The starting design is an antibody Fv modelled against an HPr family phosphocarrier protein from Domibacillus sp. DTU_2020_1001157_1_SI_ALB_TIR_016.

Target: MVEKKVIVQLQNGLQARGAAHFVQKASNFESNITIVLKQRKFIAAKSIMGVMASAIKKGEEVMLVADGSNEQKSEAALEAFLLNQE

Starting design: VH: QVQLVQSGAEVKKPGASVKVSCKASGYTFTDYIMNWVRQAPGQGLEWMGNISPSAGSTNYNEKFKNRVTMTRDTSTSTVYMELSSLRSEDTAVYYCARIQKFRFAYWGQGTLVTVSS VL: DIVMTQSPDSLAVSLGERATINCKSSQSLYVEVFNRNTLTWYQQKPGQPPKLLIYWASTRASGVPDRFSGSGSGTDFTLTISSLQAEDVAVYYCQNAFGFVSTFGGGTKVEIK

Numbering is sequential along each chain. All structures and effects described here come from computational prediction, not measurement.

The Fv sits mainly on the target's strands. Heavy-chain I33, N50 and S52 gather around target K5, while heavy-chain S57 and N59 hydrogen-bond to target E61. Light-chain F100 lies across the sheet, and light-chain L29, T38 and N96 hydrogen-bond to R40 in a target loop. Hydrophobic side chains from both chains surround target F42. Each mutant is compared with the parent sequence, the best design up to that point.

## Heavy-chain T30E and K101F, light-chain F98R

Together, heavy-chain T30E and K101F and light-chain F98R are predicted to be strongly deleterious. The mutant has no reliable pose. In the parent sequence, heavy-chain T30 grazes target K4, heavy-chain K101 contacts target M1 and E3, and light-chain F98 rests on target V36, K38, R40 and F42. An arginine beside target K38 and R40 may be repelled, but the three effects cannot be separated.

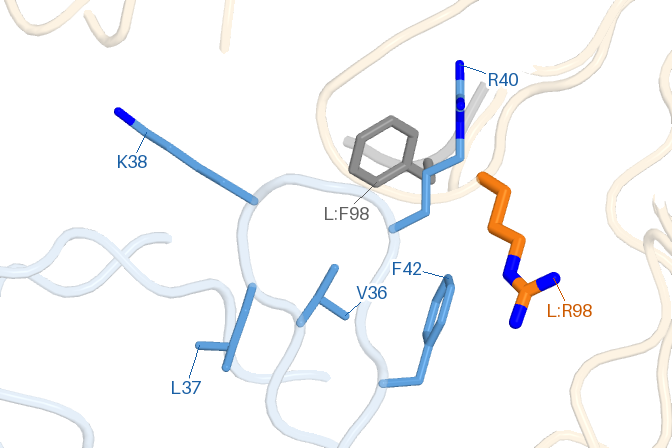
Light-chain F98R near target V36, K38, R40 and F42, with the old side chain gray, the new one orange and target residues blue. Only one of the repeated predictions is pictured each time, with dashes for its possible hydrogen bonds; the description keeps to bonds found in a majority of the models.

## Light-chain F100L

Light-chain F100L is expected to reduce affinity sharply. The phenylalanine in CDR-L3 spans target K5, V36, L37, K38, E61, V62 and M63, and with leucine the complex cannot be placed with confidence. Leucine is also hydrophobic, so the ring's size and flat shape probably matter.

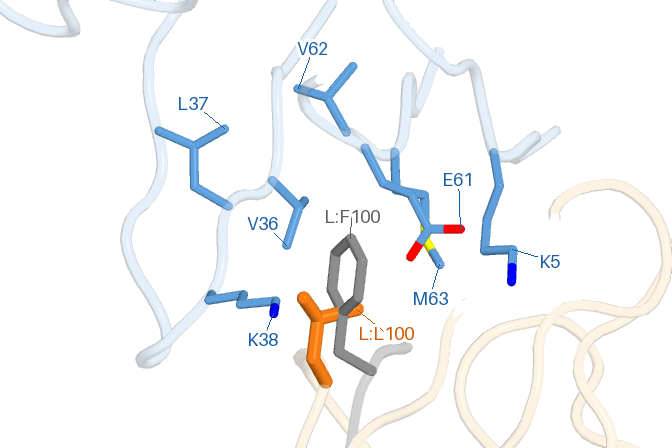
Light-chain F100L with target K5, V36, K38, E61 and M63.

## Heavy-chain A55M

Heavy-chain A55M is predicted to be beneficial. The alanine in CDR-H2 only brushes target K5, whereas methionine reaches V6 and I7 along the same strand. Its long, flexible side chain likely buries nonpolar surface that alanine cannot reach. This mutant becomes the parent sequence.

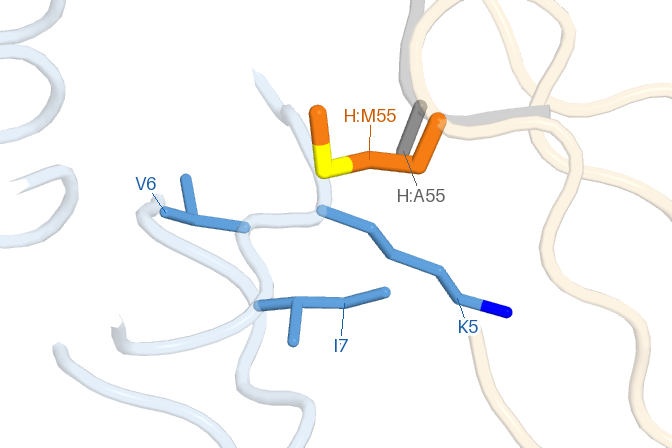
Heavy-chain A55M beside target K5, V6 and I7.

## Heavy-chain S57D, light-chain L29P and F98Y

Combining heavy-chain S57D with light-chain L29P and F98Y is expected to reduce affinity greatly. No dependable pose emerges, so explanations are tentative. Aspartate replaces a hydrogen-bond partner of target E61 with a like charge. Proline may distort the CDR-L1 backbone that bonds to target R40, and tyrosine adds a hydroxyl to the ring lying near target K38.

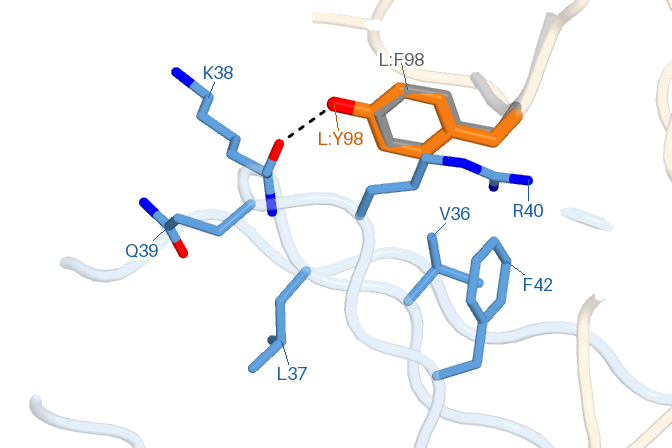
Light-chain F98Y with target V36, K38, R40 and F42.

## Heavy-chain T30V

The prediction for heavy-chain T30V is neutral. Threonine and the similarly shaped valine both make only glancing contact with target K4, so the hydroxyl seems to contribute little at this edge of the interface. The parent sequence keeps threonine.

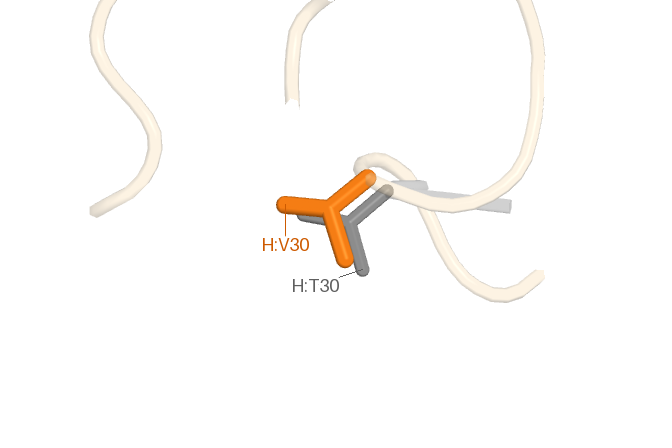
Heavy-chain T30V, with no target residue near enough to be drawn.

## Heavy-chain S57K

Heavy-chain S57K is predicted to be highly deleterious. Lysine lies against target I7 and E61 but does not keep the serine's hydrogen bond to E61. Heavy-chain N59 also loses its bond to that glutamate, and heavy-chain M55 leaves target V6. Despite its complementary charge, lysine appears too long to fit without disturbing its neighbours.

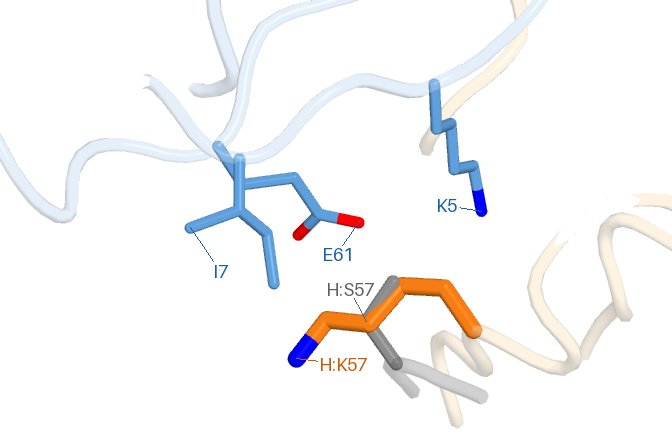
Heavy-chain S57K among target K5, I7 and E61.

## Heavy-chain M55D, light-chain L29G and T38V

With heavy-chain M55D and light-chain L29G and T38V, affinity is expected to fall steeply. Aspartate only skims target I7, giving up the methionine's packing, and both light-chain positions lose their hydrogen bonds to target R40. Valine lacks the necessary hydroxyl, while glycine may loosen the loop. Heavy-chain I33 and N50 also let go of target K5, and heavy-chain N59 of target E61. No single mutation can be blamed.

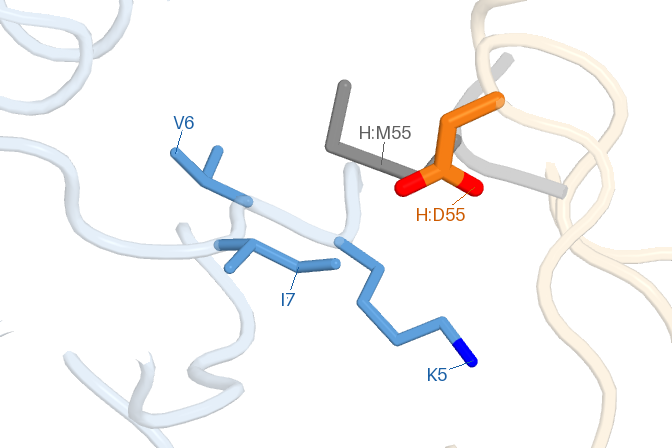
Heavy-chain M55D next to target K5, V6 and I7.

## Heavy-chain D31E, light-chain N96D and F100G

The mutant carrying heavy-chain D31E and light-chain N96D and F100G is predicted to be severely deleterious. Its pose is uncertain. In the parent sequence, heavy-chain D31 forms a salt bridge with target K4, and light-chain N96 only just meets target R40. Glycine removes the whole ring of light-chain F100, which could be explanation enough given the leucine result.

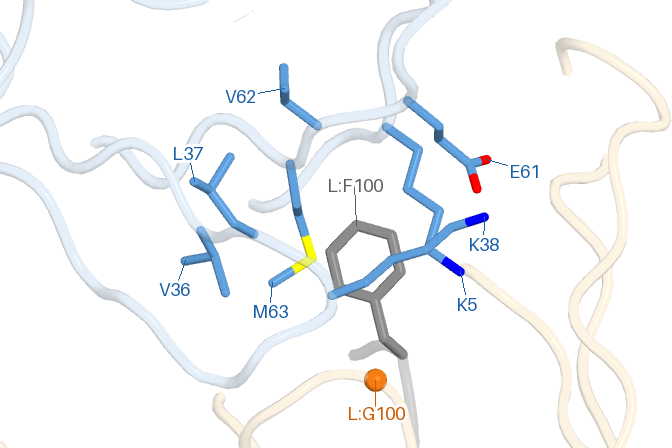
Light-chain F100G laid onto the parent sequence's pose, with target K5, V36, E61 and M63.

## Light-chain V33Y

A large drop in affinity is expected from light-chain V33Y. Valine in CDR-L1 touches target F42, and tyrosine extends this to target T34 and A44. Light-chain I2 and F34 pick up target R40 and M1 respectively, while light-chain F98 loses target F42. The contacts do not readily explain the drop, although the bulky ring may shift how the light chain sits.

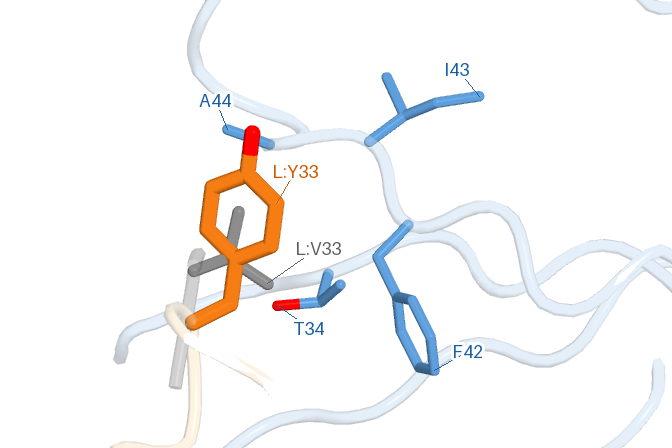
Light-chain V33Y with target T34, F42 and A44.

## Light-chain F98Y

On its own, light-chain F98Y is predicted to be neutral. Tyrosine stays against target K38, R40 and F42, gaining a hydrogen bond to the K38 backbone but losing target V36. These changes may cancel, and the mutation is not kept. The earlier triple mutant containing it therefore probably suffered from heavy-chain S57D, light-chain L29P or both.

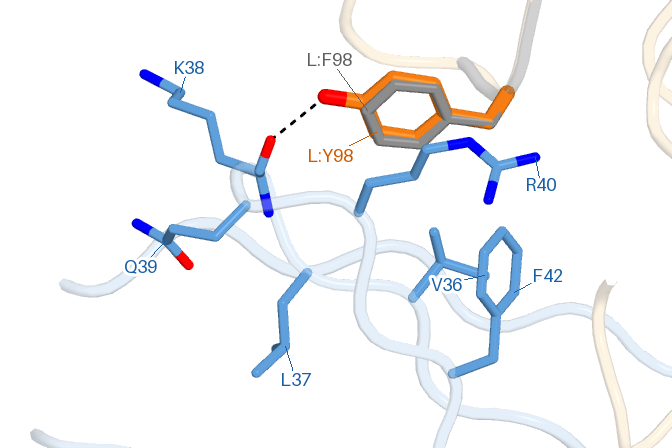
Light-chain F98Y beside target V36, K38, R40 and F42.

## Heavy-chain I33F, light-chain S28P and V31A

Heavy-chain I33F with light-chain S28P and V31A is expected to reduce affinity substantially. The complex has no trustworthy pose. Phenylalanine might crowd target K5, where isoleucine rests. Proline might bend CDR-L1 at a serine that skirts target R40, and alanine offers target F42 less surface than valine. Any of these could contribute.

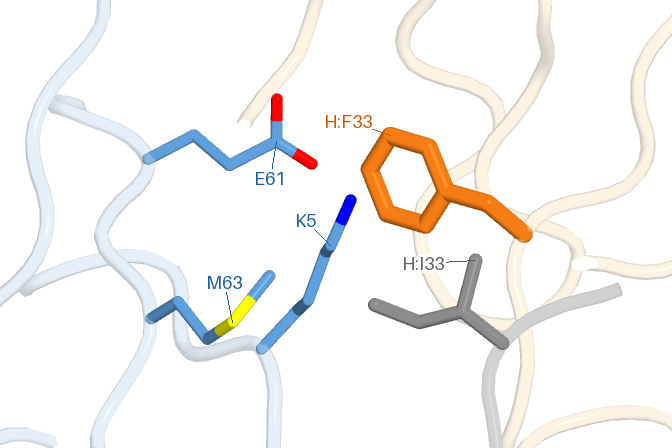
Heavy-chain I33F near target K5, E61 and M63.

## Light-chain F98D

Light-chain F98D is expected to enhance affinity. Of the ring's partners, target V36, K38, R40 and F42, aspartate keeps only R40. Elsewhere, heavy-chain M55 reaches L83 in a target helix, and light-chain I2 meets target R40. A negative charge plausibly suits the basic patch at target K38 and R40, though no salt bridge is seen. The mutation is carried forward.

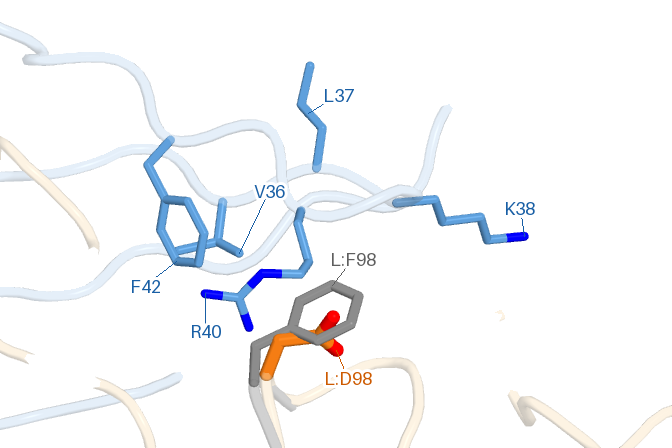
Light-chain F98D with target V36, K38, R40 and F42.

## Heavy-chain R103A, light-chain V31I and A97D

As a set, heavy-chain R103A and light-chain V31I and A97D are predicted to be beneficial. Isoleucine rests on target F42 as valine did, and the other two positions make no lasting target contact before or after. Heavy-chain S57 gains target I7, and heavy-chain F102 gains a backbone hydrogen bond to target E3. Loop shape or the more negative charge may help, but no one mutation can be credited. All three enter the parent sequence.

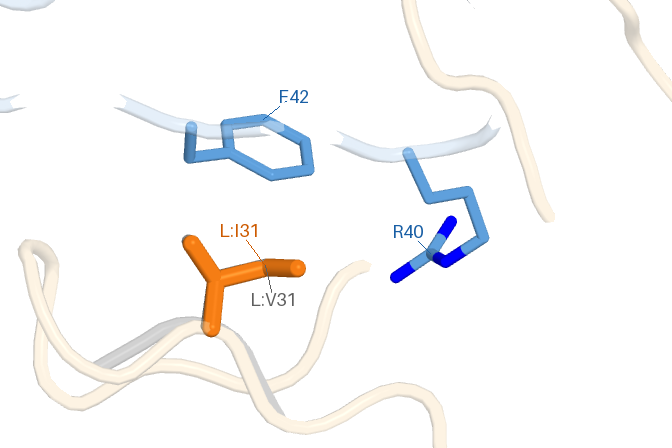
Light-chain V31I near target R40 and F42.

## Heavy-chain I33S

Heavy-chain I33S is expected to leave affinity about unchanged. Serine gives up most of the isoleucine's contact with target K5, while heavy-chain N59 gains a hydrogen bond to target K38. Either the lost packing matters little or the new bond offsets it. Isoleucine stays.

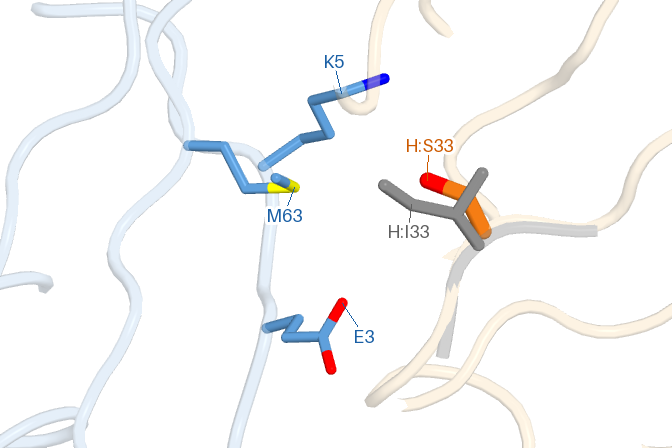
Heavy-chain I33S with target E3, K5 and M63.

## Light-chain I31F

Light-chain I31F is predicted to be deleterious. Phenylalanine keeps the contact with target F42 and adds target R40, and light-chain V33 gains target T34. Across the interface, however, heavy-chain S57 loses target I7. The larger ring may nudge the Fv out of its better fit.

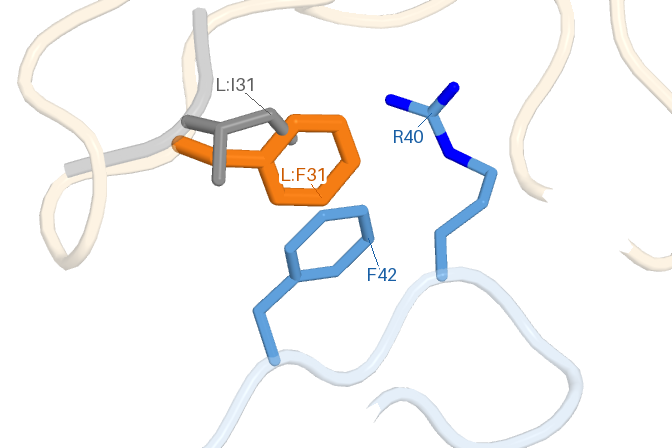
Light-chain I31F beside target R40 and F42.

## Heavy-chain F102V

Reduced affinity is expected for heavy-chain F102V. The backbone hydrogen bond from CDR-H3 to target E3 survives, but the packing on target F42 and M63 disappears. Heavy-chain S57 also loses target I7, and light-chain D98 loses target R40. Valine is probably too short to cover this hydrophobic patch, and the parent sequence keeps phenylalanine.

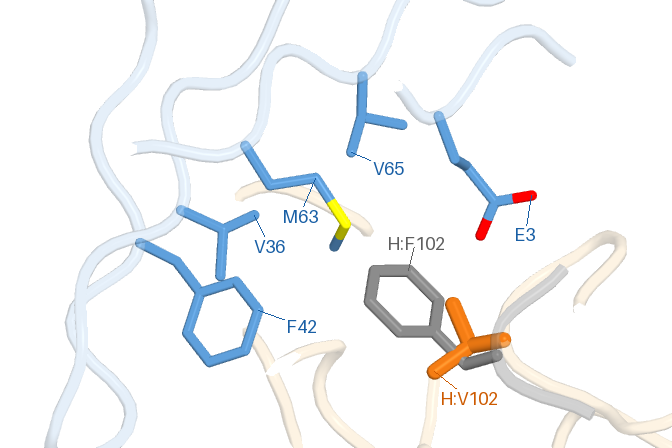
Heavy-chain F102V with target E3, F42 and M63.

## The best design and what the target wants

The best design carries heavy-chain A55M and R103A and light-chain V31I, A97D and F98D. Its modelled interface is confident, and its predicted affinity is far higher than that of the starting design.

Final design: VH: QVQLVQSGAEVKKPGASVKVSCKASGYTFTDYIMNWVRQAPGQGLEWMGNISPSMGSTNYNEKFKNRVTMTRDTSTSTVYMELSSLRSEDTAVYYCARIQKFAFAYWGQGTLVTVSS VL: DIVMTQSPDSLAVSLGERATINCKSSQSLYIEVFNRNTLTWYQQKPGQPPKLLIYWASTRASGVPDRFSGSGSGTDFTLTISSLQAEDVAVYYCQNDDGFVSTFGGGTKVEIK

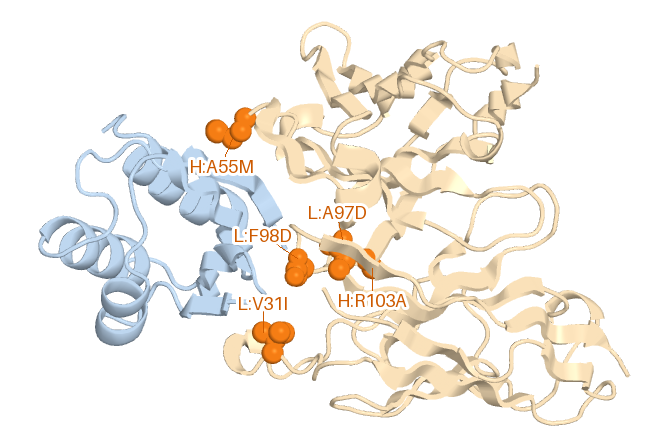
The whole final complex, with the target pale blue, the binder pale orange and side chains that differ from the start as orange spheres.

The predictions favor two aromatic anchors: light-chain F100 across the target's sheet, and heavy-chain F102 on target F42 and M63. They also favor a long hydrophobic side chain at heavy-chain position 55, reaching target V6, I7 and L83, and modest aliphatic ones at light-chain positions 31 and 33, beside target F42.

Around this core, they favor polar partners for the target's charges. Small heavy-chain S57, along with heavy-chain N59, suits target E61, and aspartate at light-chain position 98 does better near target R40 than an aromatic ring. The best design also keeps heavy-chain D31 paired with target K4, and hydrogen bonds from light-chain L29, T38 and N96 to target R40, though none of these residues is tested alone. Heavy-chain positions 30 and 33 tolerate valine and serine respectively.

The changes predicted to be worth avoiding are shrinking either aromatic anchor, placing lysine at heavy-chain position 57, and putting rings at light-chain positions 31 or 33, even where they touch more of the target.